The target is a TIGR02449 family protein from Clostridium: MTKEELEEKLQAELEWVKYRLRMLDIMEKKLYQMRDVAQKSAKNISAEERNDLNKKIKWLEMQVNALDEESRHE

The starting binder is a nanobody, numbered sequentially rather than by an antibody scheme: QVQLVETGGGLVQPGGSLKLSCAASGSVSSIRLMGWYRQAPGKQRELVATMVRDIPDISEDSVKGRFTISRDNAKNTVYLQMNSLKPEDTAVYYCNAYDGRPGRRNYWGQGTQVTVSS

Predicted complex (target, then binder):
């Protein structure tokens, strides 16, 4: 393997790591939002508010699962 | 290969709005995300917004509530709607796309200048 071939391989691995870190960062933000929704739902709130928060947490869960898929090899 | 073309930059007064566009062309089927970075004079390039599939994310706290990222899947184009612009938003804005196929490369546009000034 030439020096140039090694540099290209390492650069591609670096880009993969950067991409994965970006996905994990977005996932972390979504998980914090889900925690915040769960904390609000545990309080004394109206049925309409509880229904809206339940829809939001389901939507966030779907987004986290999609980001998890994008962050994996293969 | 993928080519990215940014448009929509310009000079605007504080409080104004601009909409940036980034059109992707070439081998676009393998693009995993598109997004926006910005670089102000003398500063490092910073991530502003990301679109993964149809999942938007505004990465910079100072622009949350003012900037929105959106996508036109038919045109392989992402947009950055910038409202309530402030002088500190002055920067060159770069479009970015990540291609997860062989090469695993980030592609960059040449950038578009946004200047917020009286």
């Amino acid at each position: 393997m030439t020096k140039e071939e090694l540099e290209e391989k390492l650069q591609a691995e670096l880009e993969w790591v950067k991409y994965r870190l970006r996905m994990l960062d977005i996932m972390e933000k979504k998980l914090y939002q889900m925690r915040d929704v769960a904390q609000k739902s545990a309080k004394n709130i109206s049925a309409e508010e509880r229904n809206d928060l339940n829809k939001k947490i389901k939507w966030l869960e779907m987004q986290v699962n999609a980001l998890d898929e994008e962050s994996r090899h293969e | 290969q993928v080519q990215l073309v940014e448009t929509g930059g310009g000079l605007v007064q504080p409080g104004g709005s601009l909409k940036l566009s980034c059109a992707a062309s070439g081998s676009v089927s393998s693009i995993r995300l598109m997004g926006w970075y910005r670089q102000a004079p003398g500063k490092q390039r910073e991530l502003v917004a990301t679109m993964v599939r149809d999942i938007p994310d505004i990465s910079e706290d100072s622009v949350k509530g003012r900037f929105t990222i959106s996508r036109d899947n038919a045109k392989n184009t992402v947009y950055l709607q910038m409202n309530s612009l402030k002088p500190e938003d002055t920067a060159v804005y770069y479009c970015n796309a990540y291609d997860g196929r062989p090469g695993r490369r980030n592609y960059w546009g040449q950038g578009t200048q946004v200047t917020v000034s009286s």

The site is mostly helical. Target Tyr19, Met23, Ile26 and Leu67 offer packing surfaces, while Arg22 meets both CDR and framework residues. Target Glu69 and Glu70 form an acidic patch, and Glu15 and Trp16 face CDR3. All structures and outcomes here are computed, not measured.

We begin with Leu33Arg and Ile55Arg. Binder Leu33 lies against target Tyr19 and Arg22, and Ile55 against Gln63 and Leu67. This design is predicted to be a far worse binder than its parent, the best design so far, and has no reliable pose. Both sites may resist trading hydrophobic packing for positive charge.

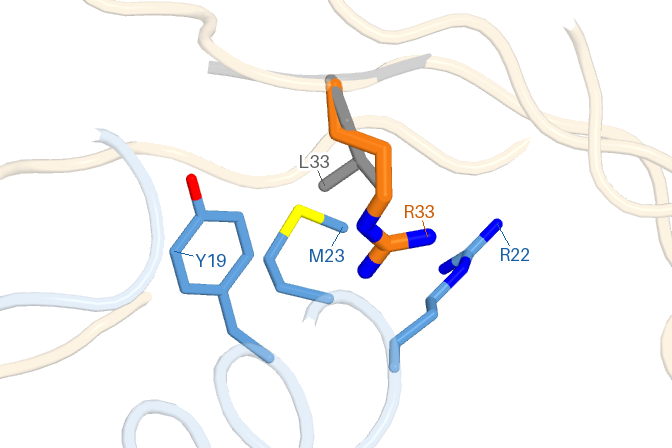
Leu33Arg on the parent's pose, with the old side chain gray, the new orange, and target Tyr19, Arg22 and Met23 blue. In every panel, a dashed line is a polar contact in that particular model; some don't hold up in repeat predictions, and the text doesn't count them.

Arg32Tyr, Val52Tyr and Asp57Trp replace residues that respectively touch target Tyr19 and Glu70, Met23 and Glu70, and Ile26 and Lys29. Predicted affinity falls steeply, and the placement is uncertain. Added bulk and the loss of salt bridges to Glu70 and Lys29 are plausible causes.

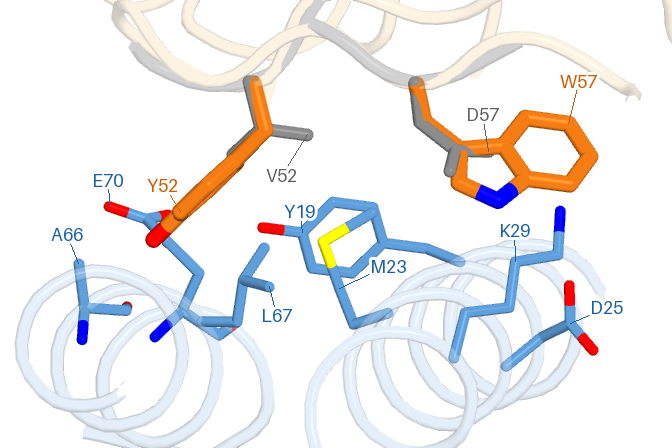
Val52Tyr and Asp57Trp on the parent's pose, near target Met23, Lys29 and Glu70.

Binder Arg53 pairs with target Glu69 and Glu70, while Arg104 touches Trp16 and His73. With Arg53Tyr and Arg104Lys, the complex is expected to be far less stable. No dependable pose emerges, though tyrosine cannot supply the charge that the acidic patch presumably prefers.

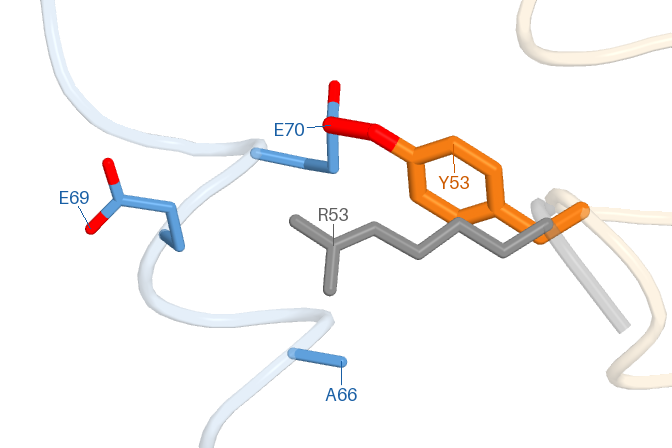
Arg53Tyr beside target Ala66, Glu69 and Glu70.

Gly35Asp and Thr50Glu change residues that respectively graze and hydrogen-bond to target Arg22, while Tyr98Ile replaces a ring resting on Glu15 and Tyr19. Modelled binding is sharply down, without a trustworthy pose. Crowded acids or the missing ring could be responsible.

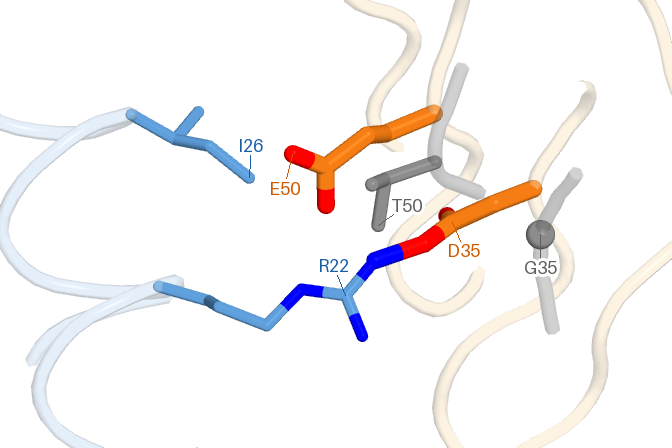
Thr50Glu and Gly35Asp near target Arg22 and Ile26.

Consider Val52Ile, Tyr98Phe, Arg105Glu and Asn106Ala. Binder Val52 touches target Met23 and Glu70, Tyr98 and Asn106 both meet Glu15, and Arg105 has no steady partner. Together they greatly worsen predicted binding and leave the pose unresolved. Perhaps CDR3 suffers from losing a hydrogen bond and turning more acidic.

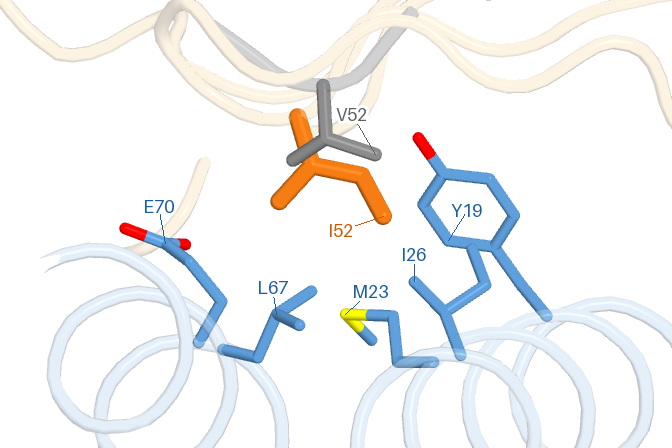
Val52Ile among target Met23, Ile26, Leu67 and Glu70.

Gly35Tyr, Arg53Asn and Asp57Trp replace the glycine near target Arg22 and the salt-bridge partners of the acidic patch and Lys29. The result is a much poorer predicted binder with no settled placement. Lost charge pairing and crowding may both contribute.

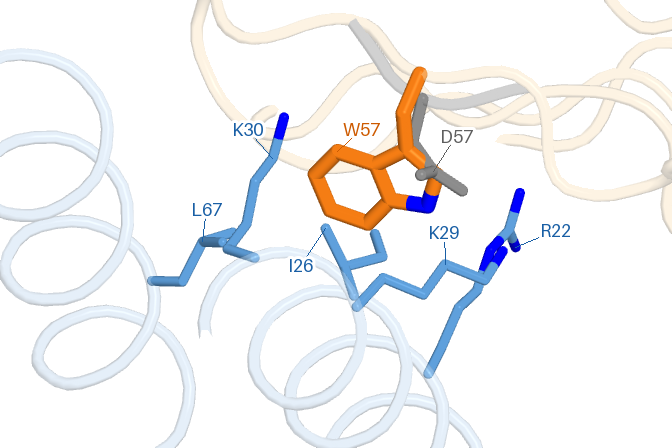
Asp57Trp on the parent's pose, near target Ile26, Lys29 and Lys30.

Leu33Phe and Tyr98Arg both alter side chains lying against target Tyr19. Predicted affinity drops a long way. Without a credible pose, I can only suspect disturbed packing around that tyrosine.

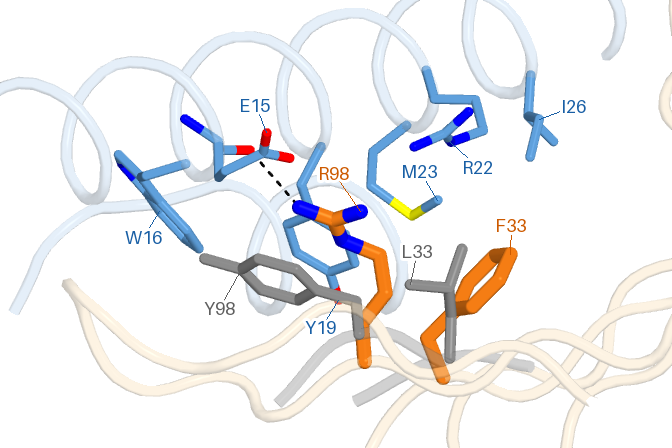
Tyr98Arg and Leu33Phe around target Glu15, Tyr19 and Arg22.

Binder Thr50 hydrogen-bonds to target Arg22, Asp57 pairs with Lys29, and Asn106 hydrogen-bonds to Glu15. Given Thr50Trp, Asp57Trp and Asn106Gly, the modelled complex is less stable. Both tryptophans reach Ile26, Trp50 also covers Arg22 and Met23, and Gly106 holds Glu15 through its backbone. The added packing apparently fails to repay the lost polar bonds to Arg22 and Lys29.

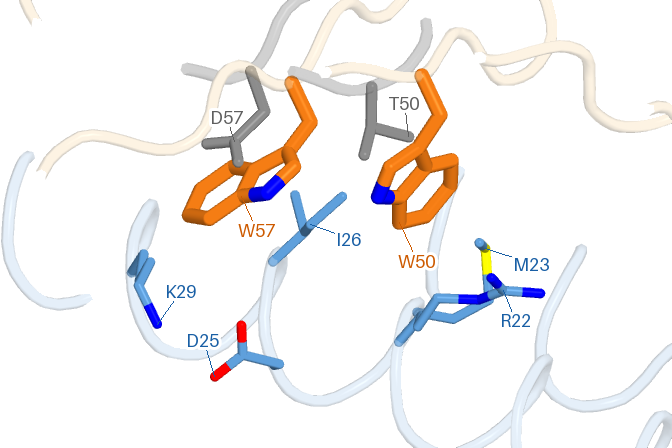
Thr50Trp and Asp57Trp with target Arg22, Met23, Ile26 and Lys29.

Tyr98Gln and Asn106Arg change the binder's contacts with target Glu15 and, at position 98, Tyr19. Computed binding is down. Gln98 hydrogen-bonds to Arg22 and the Glu15 backbone, but binder Asn96 loses its bond to Arg22. Arg106 pairs with Glu15 yet sits close to Arg22, so repulsion may offset that gain.

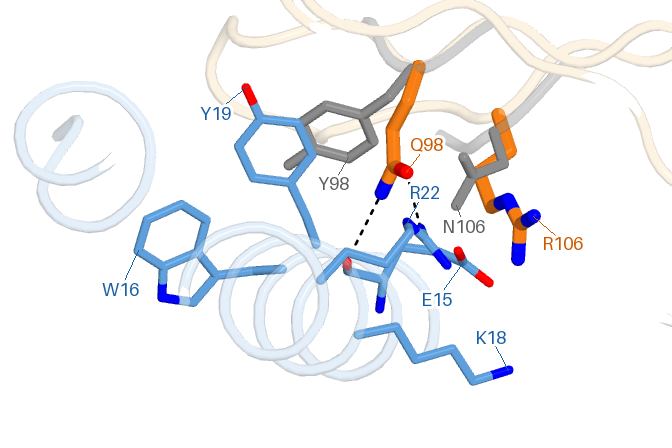
Tyr98Gln and Asn106Arg with target Glu15, Tyr19 and Arg22.

Take Leu33Asp, Asp54Gly, Tyr98Phe and Arg105Ala. Binder Leu33 and Tyr98 touch target Tyr19, while the other two lack steady contacts. The set severely weakens predicted binding, and no convincing pose is found. Burying an aspartate in place of leucine may be costly.

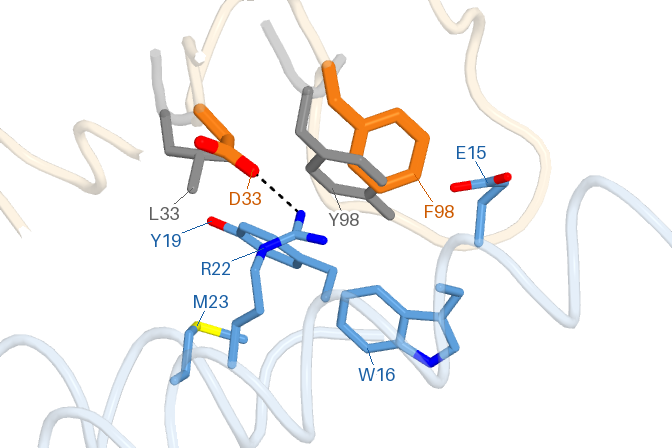
Tyr98Phe and Leu33Asp near target Glu15, Tyr19 and Arg22.

Next come Thr50Glu, Arg101Phe and Gly103Ser. Binder Thr50 touches target Arg22 and Ile26, Arg101 has no steady partner, and Gly103 brushes Ala12. This design is a better predicted binder and becomes the parent. Glu50 forms a salt bridge with Arg22 while still touching Ile26, Phe101 rests on target Glu74, and Ser103 remains peripheral. The new charge pair is an attractive explanation, though not isolated. Its earlier failure alongside Gly35Asp and Tyr98Ile probably reflects those companions.

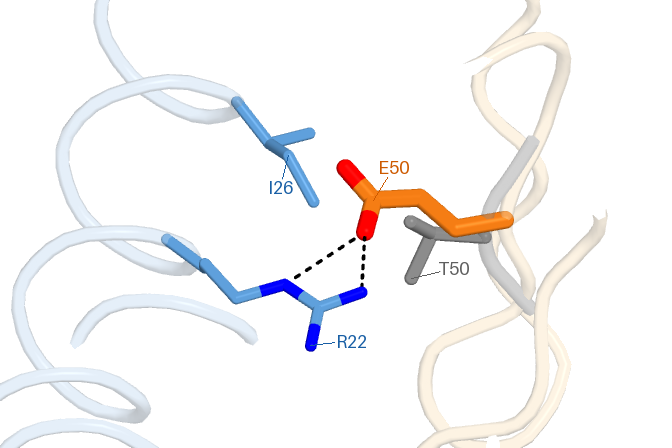
Thr50Glu with target Arg22 and Ile26.

Ile55Leu, Asp57Asn, Asn96Gln and Arg104Lys follow. In this parent, the old residues respectively contact target Gln63 and Leu67, Ile26 and Lys29, Arg22, and Ala12 and Glu74. Predicted affinity rises, and all four changes carry forward. Leu55 keeps only Leu67, and Asn57 and Gln96 make no steady contact. Lys104, however, bridges to target Glu13 as well as Glu74, and binder Arg105 now reaches target Glu8 and Gln11. These CDR3 gains may outweigh the losses.

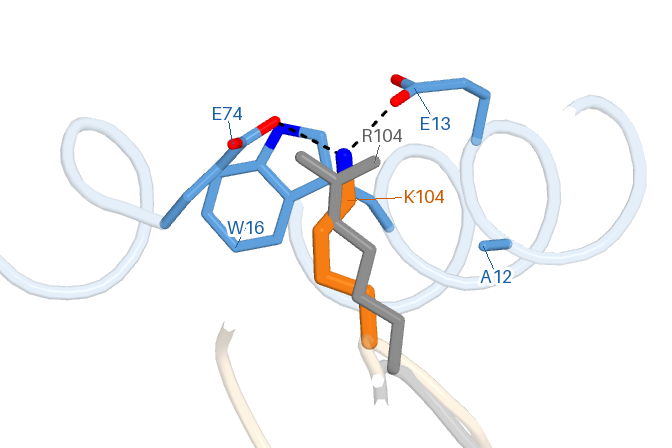
Arg104Lys among target Ala12, Glu13, Trp16 and Glu74.

Leu55Ile reverts the residue touching target Leu67, and Gln96Asp replaces one without a steady partner. The complex is predicted to be more stable, making this the new parent. Ile55 regains target Gln63, Asp96 joins Glu50 in pairing with Arg22, and binder Leu33 and Tyr37 close against that arginine. Both better packing and a more complementary pocket probably help.

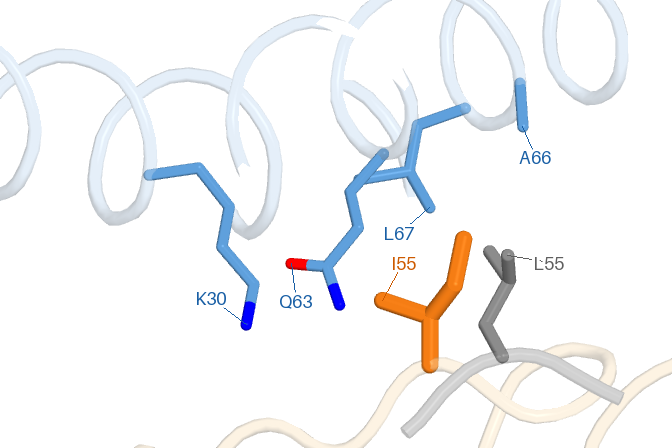
Leu55Ile near target Gln63, Ala66 and Leu67.

Glu50Thr and Asn57Asp restore two starting residues. Both outgoing side chains touch target Ile26 in this parent, and Glu50 also pairs with Arg22. Modelled binding is down. Asp57 recovers the salt bridge to target Lys29, while Thr50 gives Arg22 a neutral hydrogen bond, suggesting that charge pairing matters more at Arg22.

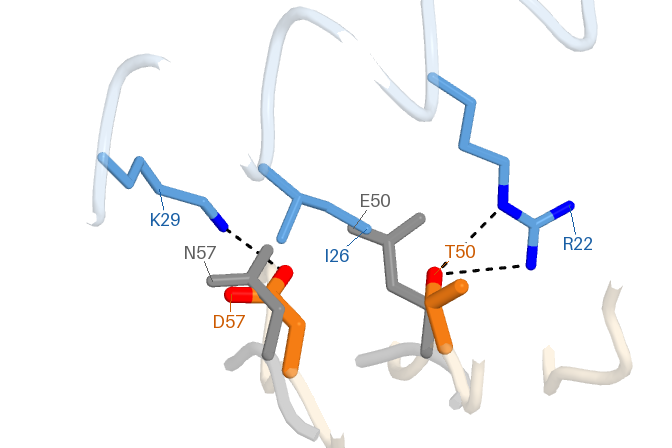
Glu50Thr and Asn57Asp with target Arg22, Ile26 and Lys29.

Now consider Arg32Lys, Glu50Asp, Ser59Asp and Ser103Asn. Binder Arg32 lies on target Tyr19, pairs with Glu70 and hydrogen-bonds to the Glu70 and His73 backbones. Glu50 pairs with Arg22, and the serines skim Lys29 and Ala12. These changes greatly worsen predicted binding. Lys32 and Asp50 keep their salt bridges, while Asp59 and Asn103 find no steady partner. Lysine does not reproduce arginine's backbone bonds, which may explain part of the loss.

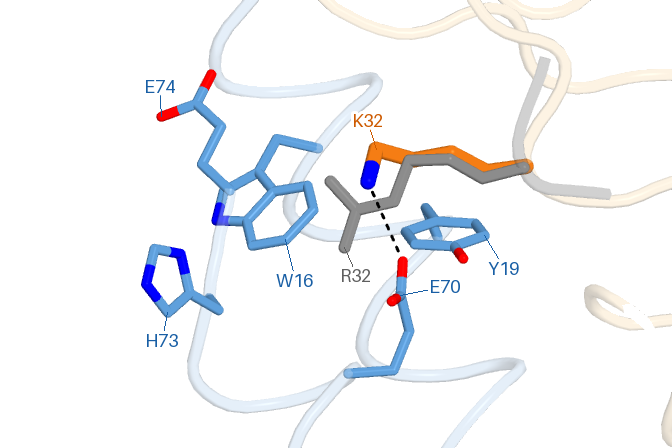
Arg32Lys near target Tyr19, Glu70 and His73.

Gly35Ser, Val52Ile and Ser59Ala change a glycine grazing target Arg22, a valine against Met23, Leu67 and Glu70, and a serine skimming Lys29. The design is predicted to bind far worse than its parent. Ser35 hydrogen-bonds to Arg22, but binder Asp96 and Tyr37 lose their hold on it. Ile52 exchanges Glu70 for Ile26, and Ala59 has no steady contact. Even small additions may disturb this snug fit.

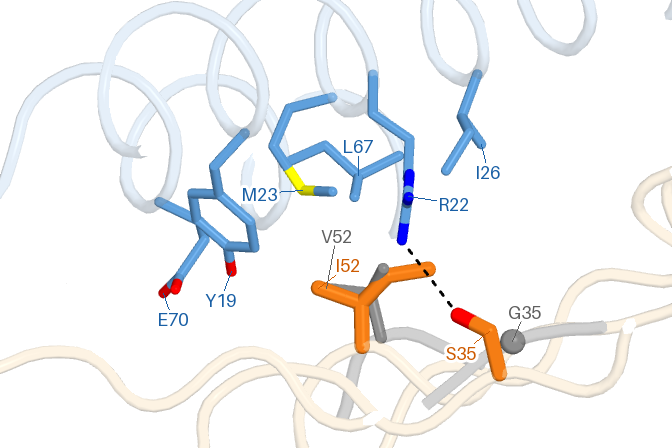
Val52Ile and Gly35Ser with target Arg22, Met23, Ile26 and Leu67.

The best design carries Thr50Glu, Asp57Asn, Asn96Asp, Arg101Phe, Gly103Ser and Arg104Lys. It has a confidently modelled interface and is predicted to bind far better than the start: QVQLVETGGGLVQPGGSLKLSCAASGSVSSIRLMGWYRQAPGKQRELVAEMVRDIPNISEDSVKGRFTISRDNAKNTVYLQMNSLKPEDTAVYYCDAYDGFPSKRNYWGQGTQVTVSS

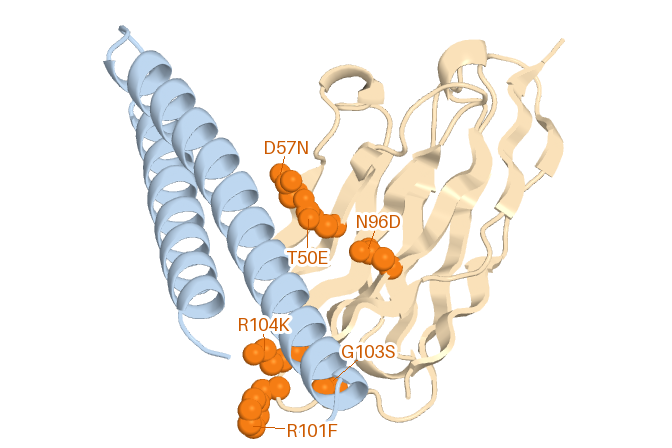
The final complex, with the target pale blue, the binder pale orange and changed side chains as orange spheres.

The predictions favor an acidic pocket for target Arg22, built from binder Glu50 and Asp96 and lined by Leu33 and Tyr37. They favor positive charge opposite the target's acids: Arg32 and Arg53 at the Glu69 and Glu70 patch, and Lys104 at Glu74, where Phe101 also packs. Binder Tyr98 supplies a ring against target Trp16 and Tyr19, while Val52 and Ile55 give modestly sized hydrophobic cover to Met23 and Leu67. Since every design changes several residues, these preferences are inferences. On the binder, they argue against charge at 33 or 55, any side chain at 35, extra bulk at 50, 52 or 57 beyond the final residues, and giving up Arg32, Arg53 or Tyr98.